Researcher: The target is a tRNA (guanine(46)-N(7))-methyltransferase from Verrucomicrobiota, possibly a single domain of it: MRATASRPEFSGRIEASYLLEYLLPRESLRALHVYFPDPWPKRKHRKNRLVNARFTELARRVLTPGGVVYLRTDDEDYFAQMTAAFAANTDFCLAEMPAELSRIMTDFEKDFLAKGVNTRRAAYQRR

The starting binder is a nanobody, numbered sequentially along its chain: QVQLVESGGGLVQPRGSLRLSCAASGFTDGIQAVSWYRQAPGKEREMVSTIAVKGGNKNYSDSVKGRFTISRDNAKNTVYLHMNSLKPEDTAVYYCNAYDDDTFPWGQGTQVTVSS

The predicted pose of the binder on its target:
């Protein structure tokens, strides 16, 4: 997970929920990038997924009004969960992905594309 | 456990209208959102519309915005997709999906065919 502060950018190796709840100030980020979080494909492990209803509340807390969460995953089921979790949070609305951001590929995406695996992308804007 | 059953699919002419239903049964009290997805032959499943249970917030993909309307009835066990101004590109199997904390059930789907 990567976070973009209003100024400056912030990155770390802290458990993401702990960072969002305890370490980042309210309304300190204009963008939050969540790329390829662990999908925990087995049903009994899905509670370990980062992006859920609680995550959308934490994202709401740390984003400025108009701030955006950007999501990328290759797991279809997890993508359906991500979109449903943000839809259930009335403080977010579906947003368009900026063209310049859509052109940026991570090393994971380059590898997936070479294997014929498409990635799923979405953006949600805090009201 | 929540179970979802779609209905209302069929063959319809271009510019026609159709109403899909997604009936939920079982432990429905925990459902936070209900979504419609669709999958055309040879294509990936894509989100069509979502309705939040709390507050009733609605989202639509750009491809259906202005033509489709999602709604939930007062009984709170059925979600509808009202499809207007249908196009051949809307031909797909339509699936409903519910978000319920630890579960994420899908229906079996209902076929919508828009003749060209």
């Amino acid at each position: 997970m990567r976070a973009t502060a209003s100024r400056p950018e912030f990155s770390g190796r802290i458990e993401a929920s702990y960072l969002l709840e305890y370490l980042l100030p309210r309304e300190s980020l204009r963008a939050l990038h969540v790329y390829f979080p662990d999908p925990w494909p087995k049903r009994k492990h899905r509670k370990n997924r980062l992006v859920n209803a609680r995550f959308t509340e934490l994202a709401r807390r740390v984003l400025t009004p108009g701030g955006v969460v950007y999501l990328r995953t290759d797991d279809e089921d997890y993508f359906a969960q991500m979109t449903a979790a943000f839809a259930a949070n009335t403080d977010f609305c579906l947003a368009e992905m900026p063209a310049e951001l859509s052109r940026i590929m991570t090393d994971f995406e380059k590898d997936f594309l070479a294997k014929g695996v498409n990635t799923r992308r979405a953006a949600y804007q805090r009201r | 456990q929540v179970q979802l059953v779609e209905s209302g699919g069929g063959l319809v002419q271009p510019r026609g209208s159709l109403r899909l239903s997604c009936a939920a049964s079982g432990f429905t009290d925990g459902i936070q959102a209900v979504s419609w997805y669709r999958q055309a032959p040879g294509k990936e499943r894509e989100m069509v519309s979502t309705i939040a249970v709390k507050g009733g917030n609605k989202n639509y993909s750009d491809s259906v915005k202005g033509r489709f309307t999602i709604s939930r009835d007062n009984a709170k066990n059925t979600v509808y997709l009202h499809m207007n101004s249908l196009k051949p590109e809307d031909t797909a199997v339509y699936y409903c999906n519910a978000y319920d904390d630890d579960t994420f059930p899908w229906g079996q789907g209902t076929q919508v065919t828009v003749s060209s």

What is the site like?

Modeller: It is largely helical. The target's helix from Glu76 to Ala88 mixes polar side chains with alanines, and loops, strands and the basic Arg43 and Arg46 lie nearby. All structures here are models, and every effect on binding is computed from them rather than measured. The starting nanobody has no reliable placement on the target.

Researcher: What happens with Q32V in CDR1, together with K54L and G55H in CDR2?

Modeller: None of the old residues has a known partner. The combination is predicted to impair binding. The nanobody remains unplaced, and the edits cannot be judged separately.

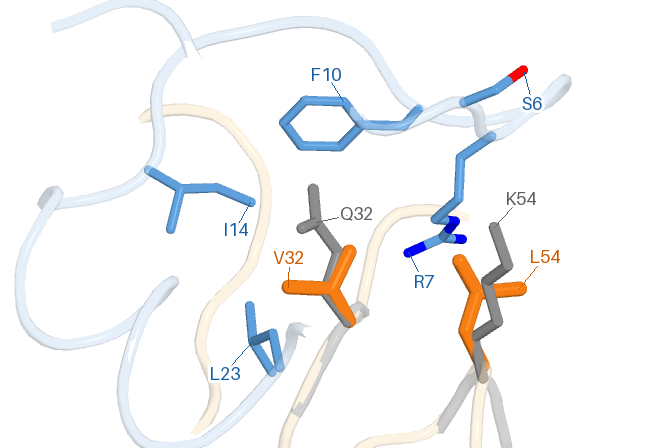
Q32V and K54L near target Arg7, Phe10 and Ile14, with the old binder laid onto the new pose; old side chains are gray, new ones orange and target residues blue. Throughout, dashed lines are the polar contacts of just the one model drawn; the text follows the consensus of the predictions, so the two can differ.

Researcher: And Y99W, in CDR3?

Modeller: Binder Tyr99 has no established contacts. This design is expected to be a weaker binder than the start. The larger ring brings no dependable pose, so contacts cannot explain why.

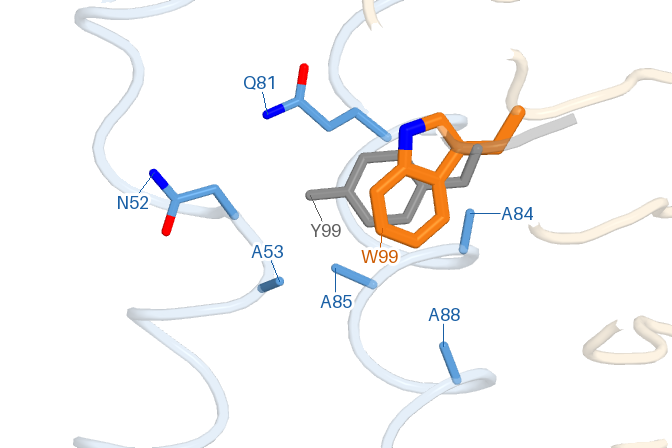
Y99W with target Ala53, Gln81 and Ala84.

Researcher: What about A52R, in CDR2?

Modeller: What binder Ala52 touches is also unknown. The long, charged replacement gives a predicted loss, and the placement stays uncertain.

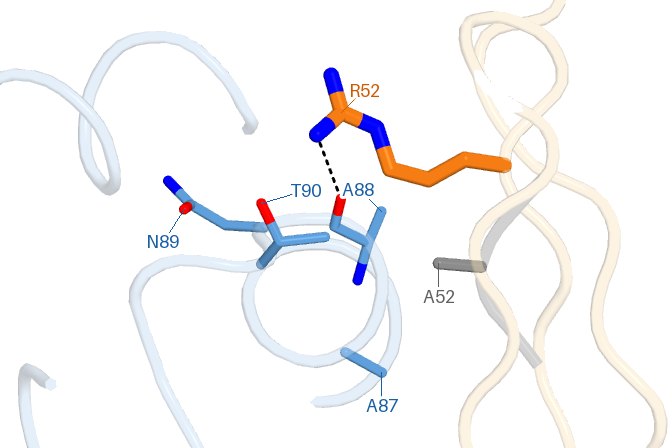
A52R with target Ala87, Ala88, Asn89 and Thr90.

Researcher: Suppose K54N and N57S in CDR2 come with Y99R.

Modeller: Again there are no trustworthy contacts to begin from. Together they are predicted to impair binding, with no settled pose and no way to single out a cause. The start remains the current lead.

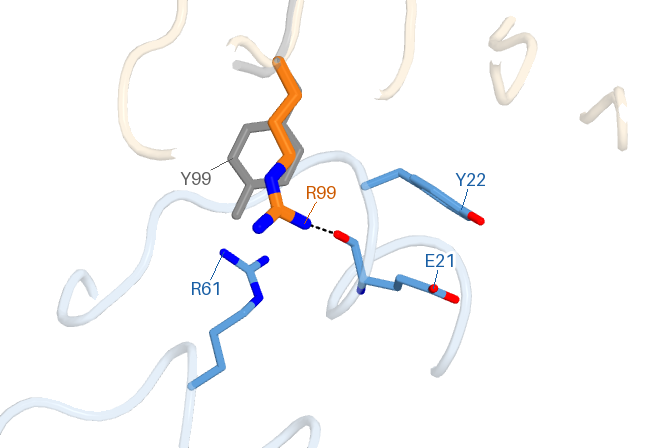
Y99R near target Glu21, Tyr22 and Arg61, with the old binder laid onto the new pose.

Researcher: How does F104S in CDR3 fare?

Modeller: Binder Phe104 has no assignable partner. The edit brings a large predicted gain, and this design becomes the current lead. A credible pose appears, with Ser104 just brushing target Arg46 and Asp77. A small polar group may suit those charged neighbours better than a bulky hydrophobic ring.

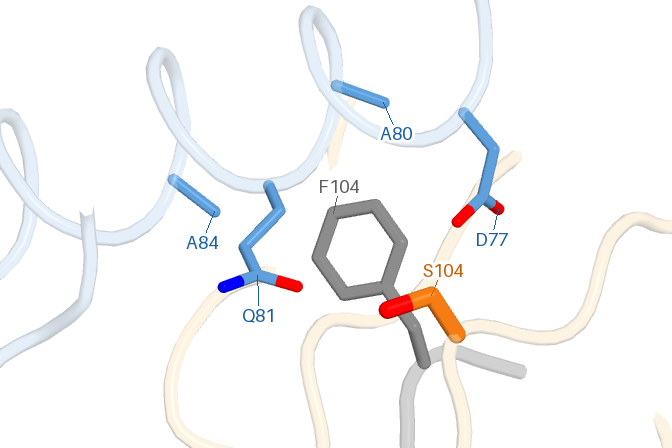
F104S with target Asp77, Ala80, Gln81 and Ala84.

Researcher: With Ser104 in place, what does T50S do?

Modeller: In CDR2, binder Thr50 rests against target Thr83 and Ala87. With serine it is expected to be a much weaker binder. The pose becomes unreliable, suggesting that threonine's methyl group helps fill the space against the helix.

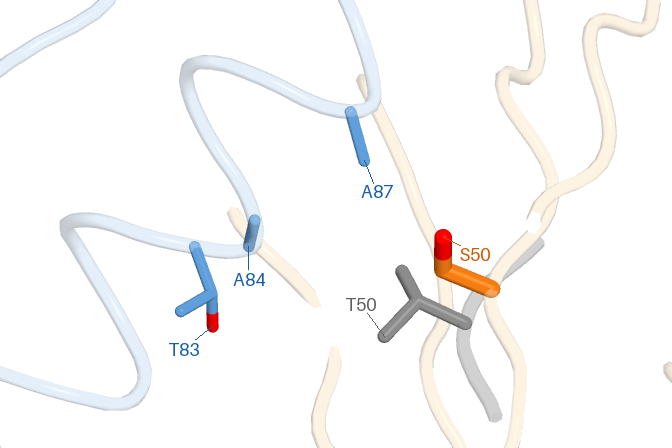
T50S with target Thr83, Ala84 and Ala87.

Researcher: And N57S on its own?

Modeller: Binder Asn57 hydrogen-bonds to the backbone of target Ala87. The predicted loss is large. No clear pose survives, perhaps because serine is too short to make that bond.

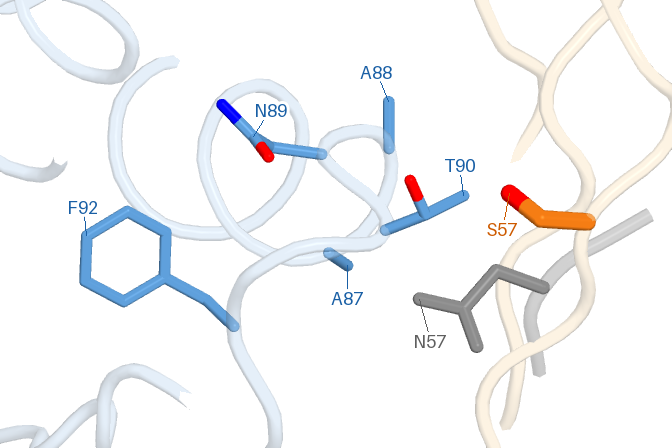
N57S with target Ala87, Asn89, Thr90 and Phe92.

Researcher: What about A33S, in CDR1?

Modeller: Binder Ala33 sits against target Ala84. Serine is predicted to impair binding severely. The placement is lost, possibly because a hydroxyl at this nonpolar contact sheds water without finding a partner.

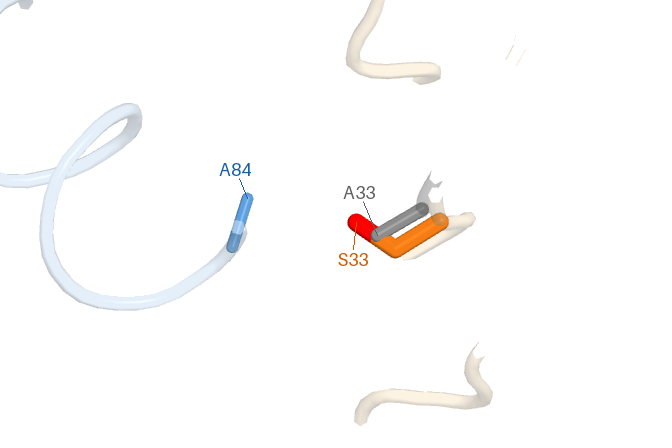
A33S with target Ala84.

Researcher: Back at position 50, how does T50L compare?

Modeller: It replaces the threonine touching target Thr83 and Ala87, and the result is a predicted loss. Leu50 keeps a pose and still meets Ala87, but trades Thr83 for Ala84. Since smaller and larger side chains both fall short, threonine's size and shape probably matter.

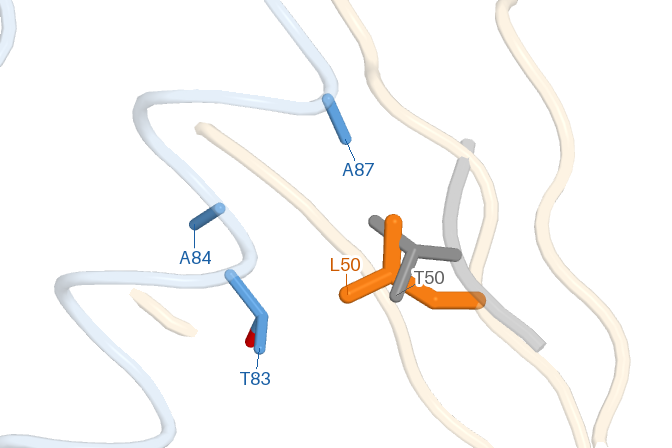
T50L with target Thr83, Ala84 and Ala87.

Researcher: What does Y99E do?

Modeller: In the current lead, binder Tyr99 lies against target Gln81 and Ala84. Glutamate is expected to make a far weaker binder. The model no longer settles on a pose, and burying a charge against this uncharged patch is a plausible cause.

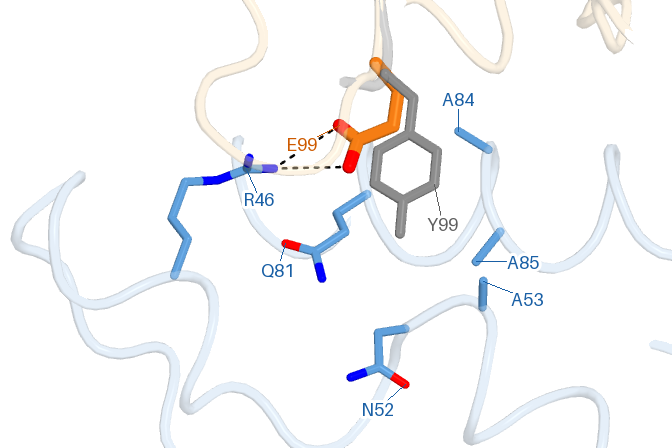
Y99E with target Arg46, Gln81 and Ala84.

Researcher: And S104A?

Modeller: Binder Ser104 only grazes target Arg46 and Asp77. Removing its hydroxyl is predicted to impair binding. The pose turns uncertain, so smallness alone seems insufficient. Polarity may help, though such light contacts do not fully explain the result.

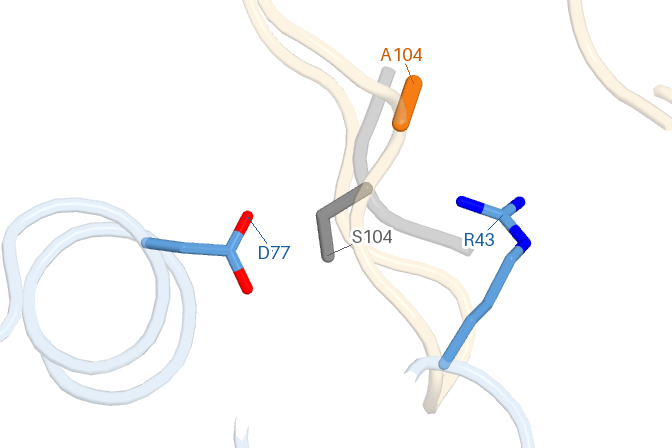
S104A with target Arg43 and Asp77.

Researcher: How about N57I?

Modeller: This replaces the amide bonded to the backbone of target Ala87, for a large predicted loss. Again the nanobody cannot be placed reliably. Isoleucine's side chain cannot hydrogen-bond, so alongside the serine result this suggests a need for both reach and polarity.

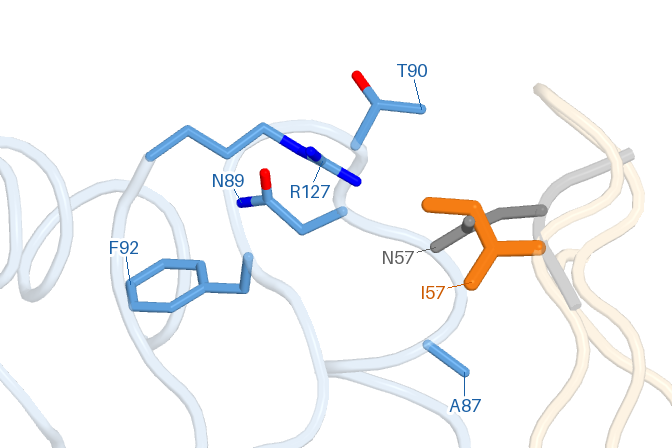
N57I with target Ala87, Asn89, Thr90 and Phe92.

Researcher: What happens with Y99N?

Modeller: It removes the ring lying against target Gln81 and Ala84. This is predicted to improve binding greatly, making it the current lead. Asn99 keeps both contacts, and new ones form elsewhere. Binder Tyr37 hydrogen-bonds to target Thr83, binder Asn59 bonds to the backbone of target Leu94, and binder Asp102 forms a salt bridge with target Arg43. A compact, neutral side chain may let the whole face seat better.

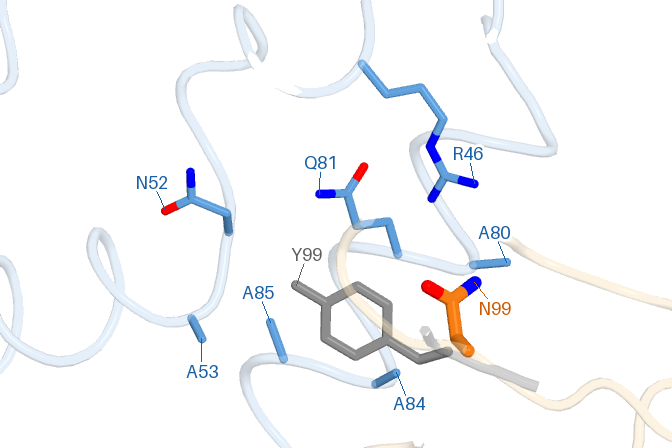
Y99N with target Ala53, Gln81 and Ala84.

Researcher: Carrying Ser104 and Asn99 forward, what about G30S, Q32L and G55N together?

Modeller: Neither binder glycine has a consistent partner, while Gln32 skims target Ala53, Ala84, Ala85 and Ala88. The design is expected to be a stronger binder and takes over as the current lead. Leu32 nestles against target Ala84 and Ala88, a natural match for a hydrophobic side chain. Asn55 hydrogen-bonds to the backbone of target Ala88 and touches Thr90, while Ser30 finds no lasting contact. Binder Asp101 also gains contact with target Ala53 and a backbone hydrogen bond to Gln81. No edit is isolated, so the credit belongs to the set.

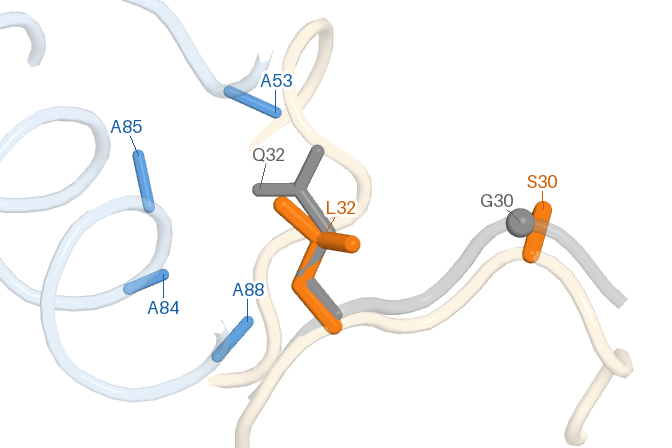
Q32L and G30S with target Ala53, Ala84, Ala85 and Ala88.

Researcher: In that setting, what does the reversal N99Y do?

Modeller: Binder Asn99 is in contact with target Gln81 and Ala84. Restoring tyrosine gives a large predicted loss. Tyr99 keeps both partners, adds target Ala85 and hydrogen-bonds to the backbone of Ala53. Yet binder Leu32 loses target Ala88, binder Tyr37 loses its bond to target Thr83, and binder Asp101 loses target Asn52. The ring seems to win local contacts at the expense of the wider fit.

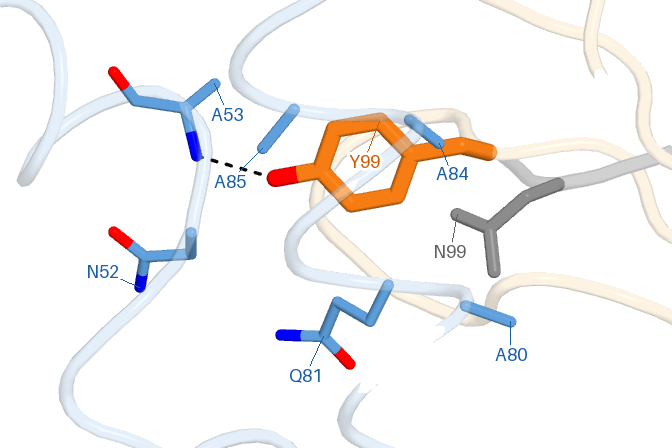
N99Y with target Ala53, Gln81, Ala84 and Ala85.

Researcher: And T103E, in CDR3?

Modeller: Binder Thr103 leans on target Arg43. Predicted binding is essentially unchanged, so the current lead stays. Glu103 keeps the contact and adds a salt bridge to Arg43. The attraction may be offset by the cost of shedding water, or add little with binder Asp102 already paired there.

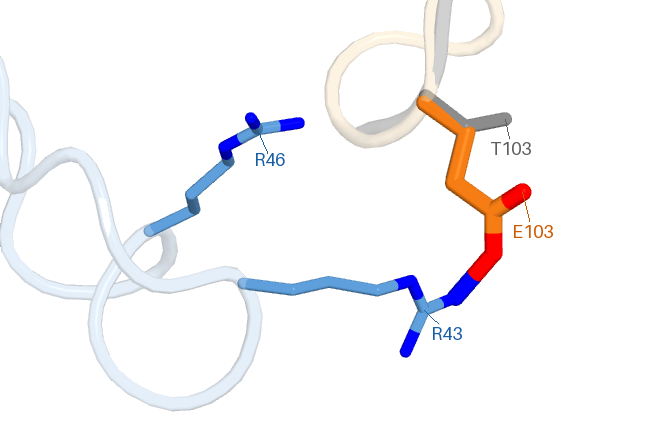
T103E with target Arg43 and Arg46.

Researcher: Which design comes out best overall?

Modeller: The one carrying G30S, Q32L, G55N, Y99N and F104S. It has a confidently modelled interface and is expected to be a much stronger binder than the start: QVQLVESGGGLVQPRGSLRLSCAASGFTDSILAVSWYRQAPGKEREMVSTIAVKNGNKNYSDSVKGRFTISRDNAKNTVYLHMNSLKPEDTAVYYCNANDDDTSPWGQGTQVTVSS

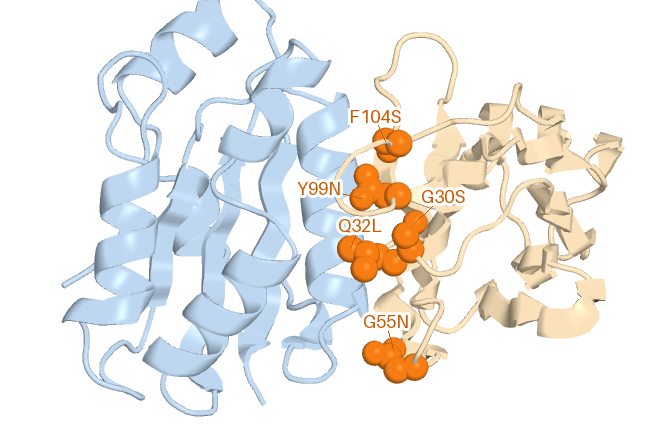
The whole final complex, with the target pale blue, the binder pale orange and side chains that differ from the start as orange spheres.

Researcher: So what does this target want from a binder?

Modeller: The predictions favor a close fit along the target helix from Gln81 to Ala88. On the binder, that means a small nonpolar Ala33, a compact Thr50, a neutral Asn99 and an Asn57 that reaches the target backbone, with a small polar Ser104 near the charged edge. Hydrophobic Leu32 and hydrogen-bonding Asn55 are favored as part of a group that includes Ser30.

Around this core, the model has hydrogen bonds from binder Tyr37, Asn59 and Asp101. Salt bridges join binder Asp102, Glu44 and Arg45 to target Arg43, Arg120 and Glu76, respectively. None of these binder positions is tested by an edit.

The predictions argue against aromatic bulk or charge at binder position 99, phenylalanine or alanine at 104, a hydroxyl at 33, resizing Thr50, and a shorter or nonpolar side chain at 57. They favor an extra contact only when the rest of the interface stays seated, and even then it need not bring a gain.